Mutating a minibinder against a bacterial N-acetyltransferase domain-containing protein

The target was a bacterial N-acetyltransferase domain-containing protein.

Target sequence: MSSNDIYIFKSERLGFRDWLESDIDKLASINTDPDVMKFFPATQSMERTKQFVRRMQDLLQERGFCYFAVEELDTKEFIGFIGLSIQSFESDFTPCVDIGWRLDIKKWYKGFATEGARRCIAYAFKDLKLKSINAIAPIVNAASVNVMQKIGMKEVKIFNHPLLESNEMLRECVLYEILDNQ

Starting binder: MSIEEEKEEAVAEAVRLIEETGDAKEAKRKAKHFAFMIGLFLFQKLGKKRSKGNREEFKKYERAMIEELKERLEERGLKELADFLRELLEQ

Predicted starting complex, target first:
């Protein structure tokens, strides 16, 4: 029983694990959905999706965190990712650890992003001993900003994202922060 | 509590957690992670923040923490772990 548990940790309804080869096609399907990708500069090719998965596997091995592959526990269905990564683009607040999520559209409006993000914050503060976490989204991404507010993060500033300068809709981003208040 | 006191508490906690780890590979991963985590904390509190050059500025903090953890682990007789951290500094 315990030796077969593939989850690094769980929330009430979600299991968080390392990425599997079988996840690649499923994530690729999510990454081509125009509703899911509405606030990203482009949909992502199969090749970019494979590279992302490899980067997350490497990050997990090196640091003990990544944007985790997430399953719904009741169905064992892969639903997307929720987790932590390092943002290293040049700015006056990076490098930093961020929290992010991207879920299959069929799993939206069930509170999964909020539930999973809260659990990842607890993992980050208690298990990883991180002192702070940021979140970044285009200011127009109201759904993601709402999740940031629900999980107790506070707005720090609005900034123009240096990797999105040519995209007028997306370049204006908000920076949120939550601190470990031990 | 001052930033220095908070750093000292974090380092002491990191050393205890590394020492409790029986598996050598996991202890090394934790040592590397805690140097990163404490270095990031200090960079965020004390580093000069700019639009450019923050990666290099952060690396100075991370390397300083690798050095400090190496010294603390040497003091506790954890030579293999200290040697691992020394090798990271040489890369």
């Amino acid at each position: 029983m315990s030796s077969n548990d593939i989850y690094i940790f769980k929330s009430e309804r979600l299991g968080f694990r390392d990425w599997l080869e079988s996840d690649i096609d499923k994530l690729a399907s999510i990454n081509t959905d125009p509703d899911v990708m509405k606030f990203f500069p482009a949909t992502q090719s199969m090749e970019r999706t494979k590279q992302f998965v490899r980067r997350m596997q490497d990050l997990l091995q090196e640091r003990g965190f990544c944007y985790f592959a997430v399953e719904e526990l009741d169905t064992k269905e892969f639903i997307g990712f929720i987790g932590l990564s390092i943002q290293s683009f040049e700015s006056d607040f990076t490098p930093c650890v961020d929290i992010g999520w991207r879920l299959d559209i069929k799993k939206w409006y069930k509170g999964f992003a909020t539930e999973g993000a809260r659990r990842c914050i607890a993992y980050a503060f208690k298990d990883l001993k991180l002192k702070s976490i940021n979140a970044i989204a285009p200011i127009v991404n109201a759904a993601s900003v709402n999740v940031m507010q629900k999980i107790g993060m506070k707005e720090v500033k609005i900034f123009n994202h240096p990797l999105l300068e040519s995209n007028e809709m997306l370049r204006e981003c908000v920076l949120y922060e939550i601190l470990d208040n031990q | 509590m001052s930033i220095e006191e908070e750093k000292e508490e974090a380092v002491a906690e990191a050393v205890r957690l590394i020492e409790e780890t029986g598996d050598a590979k996991e202890a090394k991963r934790k040592a590397k992670h805690f140097a990163f985590m404490i270095g990031l904390f200090l960079f965020q509190k004390l580093g000069k923040k700019r639009s450019k050059g923050n990666r290099e500025e952060f690396k100075k903090y991370e390397r300083a923490m690798i050095e400090e953890l190496k010294e603390r682990l040497e003091e506790r007789g954890l030579k293999e772990l200290a040697d691992f951290l020394r090798e990271l500094l040489e890369q």

All structures and effects on binding described here were computed, not measured.

The first variant was Arg29→Gln + Lys32→Asn, on the binder's second helix. Arg29 only grazed the target from Gln61 to Gly64, while Lys32 formed a salt bridge with target Glu62. Predicted binding was improved, and this became the current lead. Gln29 hydrogen-bonded to the target backbone at Leu60 and Gln61, and the Asn32 backbone bonded to target Arg63, against which binder Gln29 and His33 now rested. Neutral amides may have fitted beside that arginine better than long cationic side chains, though neither mutation was tested alone.

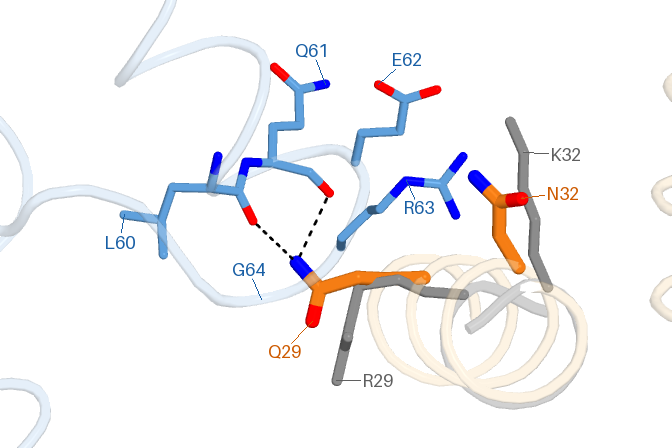
Arg29→Gln + Lys32→Asn, with old side chains gray, new ones orange, and target Leu60 to Gly64 blue. These views use one predicted model apiece and draw its polar contacts as dashes; the text goes by what most predictions agree on, which may be fewer bonds.

In Phe34→Val + Arg50→Glu, the second-helix phenylalanine had lain against target Lys129, and the loop arginine had only brushed target Ser91 and Asp92. The predicted effect was negative, and the pair was dropped. Val34 made no lasting contact, and Glu50 stayed peripheral. Losing the ring along the lysine was a likely cost, and an acid near Asp92 may have added to it.

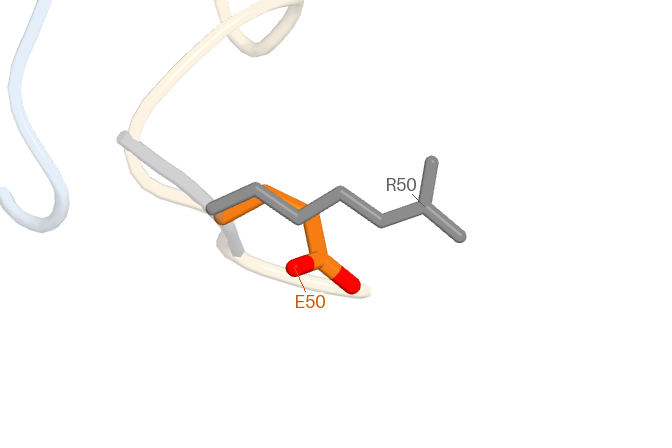
Arg50→Glu, with no target residue near enough to draw.

Next came Met37→Ala + Lys48→Arg. Met37, on the second helix, leaned on target Lys129 and Leu130, whereas Lys48 in the loop had no regular partner. This variant was expected to be a stronger binder and became the current lead. Arg48 reached target Asp92 and Phe93, while Ala37 made little contact and binder Leu40 left target Pro95. A flat, positive guanidinium suits an acid beside an aromatic ring, but removing the methionine could also have eased crowding.

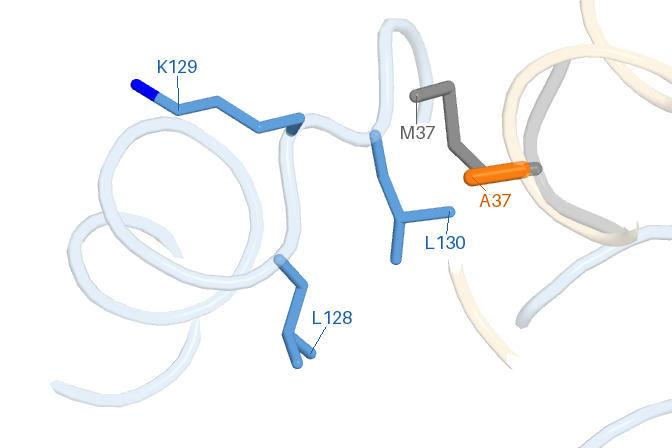
Met37→Ala beside target Leu128, Lys129 and Leu130.

Gln29→Ile + Phe58→Met replaced the glutamine bonded to the target backbone and a third-helix ring resting on target Pro95. Predicted binding was essentially unchanged, so the current lead stayed. Ile29 lost the hydrogen bonds but still touched target Gln61 and Arg63, and Met58 still covered the proline. Nonpolar contact seemed an adequate substitute.

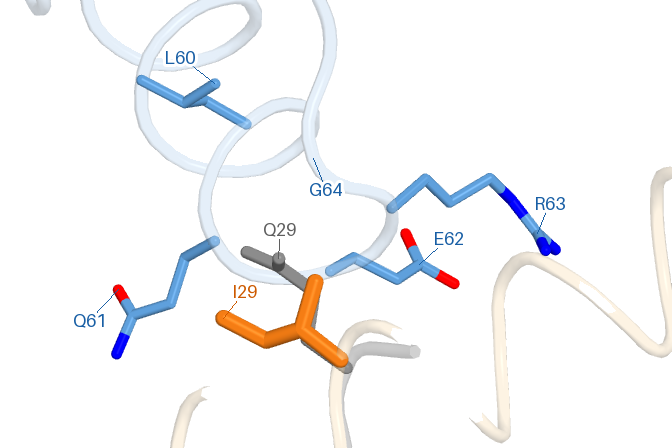
Gln29→Ile beside target Leu60 to Gly64.

Phe36→Trp + Phe58→Trp enlarged both the ring on target Pro95 and a second-helix ring seated among target Arg63, Phe65, Ile86 and Val97. The pair was predicted to be very damaging and was not kept. Both tryptophans retained those partners, but binder Gln29 and His33 no longer lay against Arg63, and binder Asn32 lost its bond to the backbone of target Glu62. The extra bulk may have displaced the helix, outweighing contacts gained by binder Leu40 and Arg48.

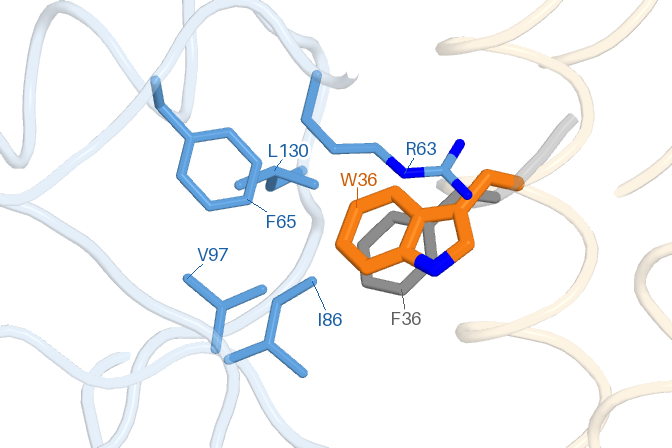
Phe36→Trp among target Arg63, Phe65, Ile86, Val97 and Leu130.

Gln29→Tyr + Phe58→His again altered the residues facing target Leu60 to Gly64 and Pro95. Predicted binding was sharply reduced, leaving the current lead in place. Tyr29 bonded to the backbone of target Arg63 and His58 remained on the proline, but binder His33 lost its contacts with target Arg63 and Leu130. Either the large tyrosine disturbed its neighbours or the more polar histidine made a poor cover for proline, or perhaps both.

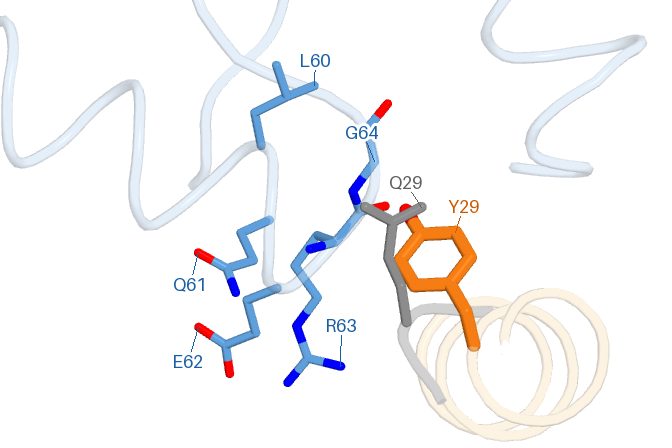
Gln29→Tyr beside target Leu60 to Gly64.

Phe36→Glu + Lys49→Val changed the ring seated by target Phe65, Ile86 and Val97, along with a loop lysine at the fringe of target Asp92. The variant was expected to be a much weaker binder and was discarded. It could not be placed reliably on the target, so its contacts were unknown. Putting a carboxylate into a largely hydrophobic site was the likeliest cause.

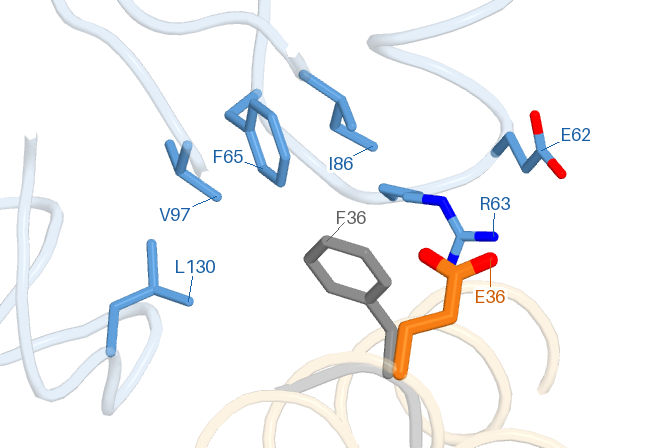
Phe36→Glu laid onto the earlier design's pose, near target Arg63, Phe65, Ile86 and Val97.

In Phe41→Glu + Asn54→Tyr, the second-helix ring had contacted target Lys131, and the asparagine opening the third helix had hydrogen-bonded to target Glu90 and Ser91. These mutations were expected to hurt and were left behind. Glu41 stayed on Lys131, while Tyr54 bonded to the target backbone at Ser88 and Phe89 and reached Thr94 and Pro95. However, binder Gln44 and Gly53 lost their bonds to target Ser132 and Glu90, respectively, suggesting that the wider footprint came at the expense of existing polar contacts.

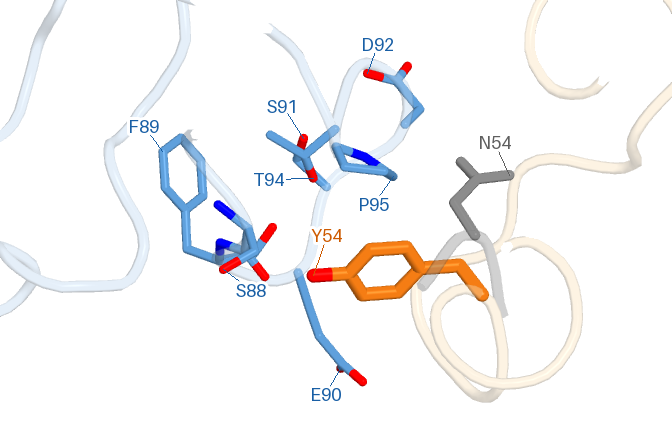
Asn54→Tyr beside target Ser88 to Asp92, Thr94 and Pro95.

Asn32→Val + Glu62→Arg changed an asparagine bonded to target Glu62 and Arg63, and the binder's own Glu62, a third-helix residue salt-bridged to Arg63. The predicted effect was strongly negative, and the current lead stood. Val32 made only slight contact, and the new arginine sat close to target Arg63. Turning attraction into repulsion probably mattered, although the valine could have contributed.

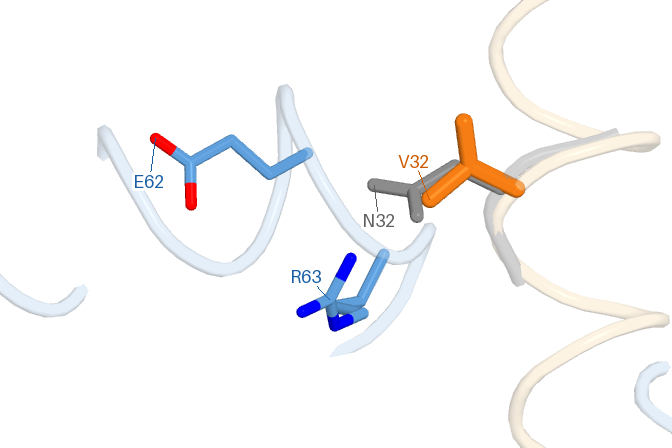
Asn32→Val beside target Glu62 and Arg63.

Asn32→Glu + His33→Asp altered the same asparagine and its neighbour, which nestled among target Arg63, Phe65, Leu128 and Leu130 and bonded to the Leu128 backbone. Predicted binding was greatly reduced, and neither mutation was retained. No dependable bound arrangement emerged. A short, charged aspartate would presumably fill the histidine's partly nonpolar site poorly, and target Glu62 might repel the added acids.

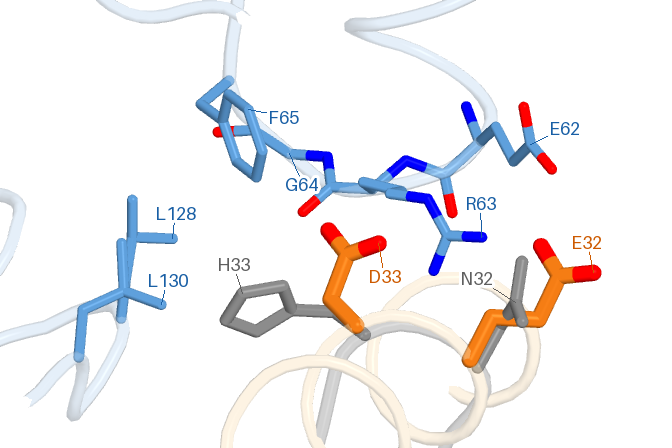
Asn32→Glu + His33→Asp laid onto the earlier design's pose, near target Glu62 to Phe65, Leu128 and Leu130.

Gln29→Ser + Phe36→Ile shortened the side chain reaching the target backbone at Leu60 and Gln61 and removed the ring by target Phe65, Ile86 and Val97. This was expected to hurt badly and was set aside. The binder's placement was too uncertain to read contacts. Since position 29 had accepted isoleucine, suspicion fell more on position 36, where a branched side chain may not replace a flat ring, but serine was not cleared.

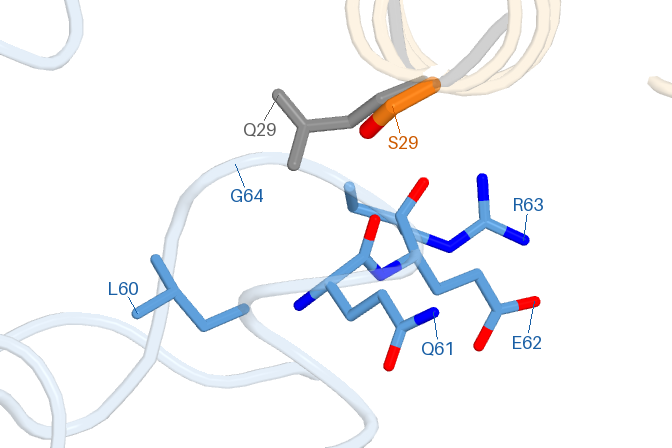
Gln29→Ser laid onto the earlier design's pose, near target Leu60 to Gly64.

With Lys49→Arg + Glu62→Phe, the binder exchanged a lysine skirting target Asp92 and the glutamate paired with target Arg63. The combination was predicted to be tolerated, without displacing the current lead. Both new residues made only marginal contact, while binder Asn32 gained a hydrogen bond to Arg63 and binder Lys52 met target Glu90. The salt bridge thus appeared dispensable, perhaps because those contacts compensated.

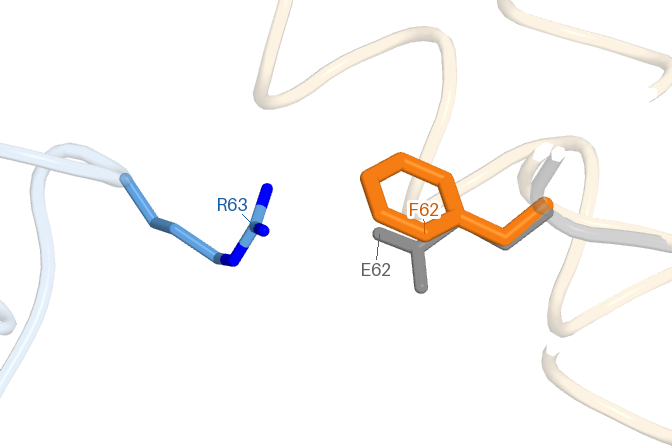
Binder Glu62→Phe beside target Arg63.

Asn32→Arg + Arg50→Lys replaced the asparagine bonded to target Glu62 and Arg63 and a loop residue just within reach of target Asp92. The predicted effect was about neutral, and the current lead was kept. Arg32 lay against target Glu62 but also near the positive Arg63, so attraction and repulsion may have cancelled. Lys50 remained at the edge.

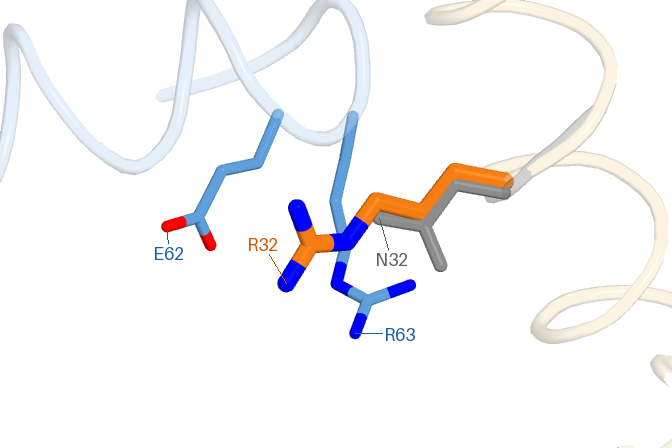
Asn32→Arg beside target Glu62 and Arg63.

Gln29→Arg + Lys70→Ala restored the starting residue opposite target Leu60 to Gly64 and trimmed a third-helix lysine with no stable target contact. Predicted binding was about the same, so neither was adopted. Arg29 lay along target Gln61, Glu62 and Gly64 without the glutamine's hydrogen bonds, and Ala70 stayed clear of the target. This suggested that Gln29 was not essential in this background.

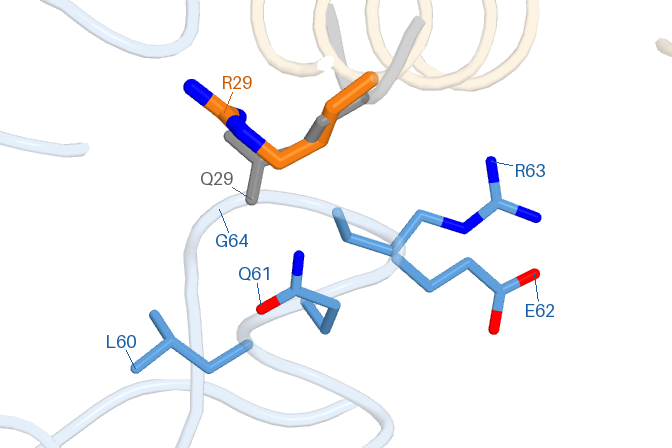
Gln29→Arg beside target Leu60 to Gly64.

His33→Tyr + Phe43→Asp changed the histidine among target Arg63, Phe65, Leu128 and Leu130, and a second-helix ring on target Pro95. A far weaker binder was expected, and the variant was rejected. Tyr33 kept the bond to the Leu128 backbone but lost Phe65 and Leu130, while Asp43 scarcely reached the proline. Both sites gave up nonpolar contact, so either could have explained the decline.

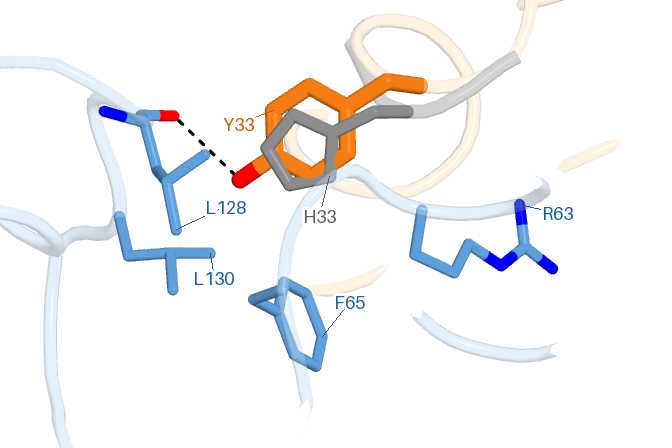
His33→Tyr among target Arg63, Phe65, Leu128 and Leu130.

The best design overall carried Arg29→Gln + Lys32→Asn + Met37→Ala + Lys48→Arg. Its predicted binding was greatly improved over the start, and its interface was modelled with confidence.

Final binder: MSIEEEKEEAVAEAVRLIEETGDAKEAKQKANHFAFAIGLFLFQKLGRKRSKGNREEFKKYERAMIEELKERLEERGLKELADFLRELLEQ

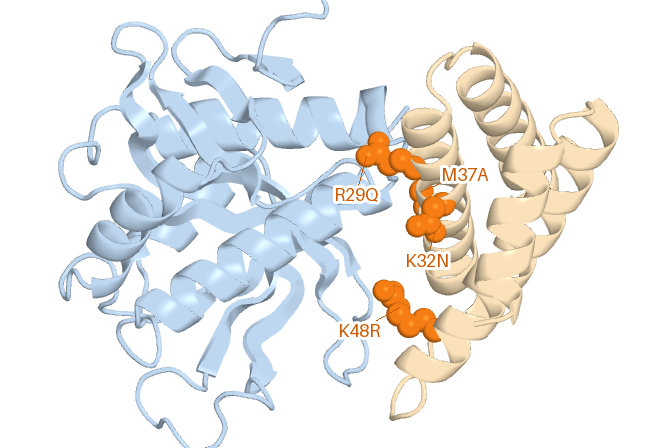
The final complex, with the target pale blue, the binder pale orange and the mutated side chains as orange spheres.

The predictions favored a binder anchored by Phe36 among target Arg63, Phe65, Ile86 and Val97, and by His33 against target Leu128 and Leu130, although paired mutations left each position's share an inference. They also favored nonpolar cover for target Pro95 from Phe43 and from phenylalanine or methionine at 58, with Phe34 and Phe41 along target Lys129 and Lys131. Arg48 beside target Asp92 and Phe93 did well together with a small residue at 37, and Asn54 supplied hydrogen bonds to the same target loop. There was more freedom at binder position 29 (glutamine, isoleucine or arginine), 32 (asparagine or arginine) and 62 (glutamate or phenylalanine). The predictions argued against resizing Phe36, against acids in place of the interface rings, against tyrosine at 29, 33 or 54, and against a positive charge at binder position 62 facing target Arg63.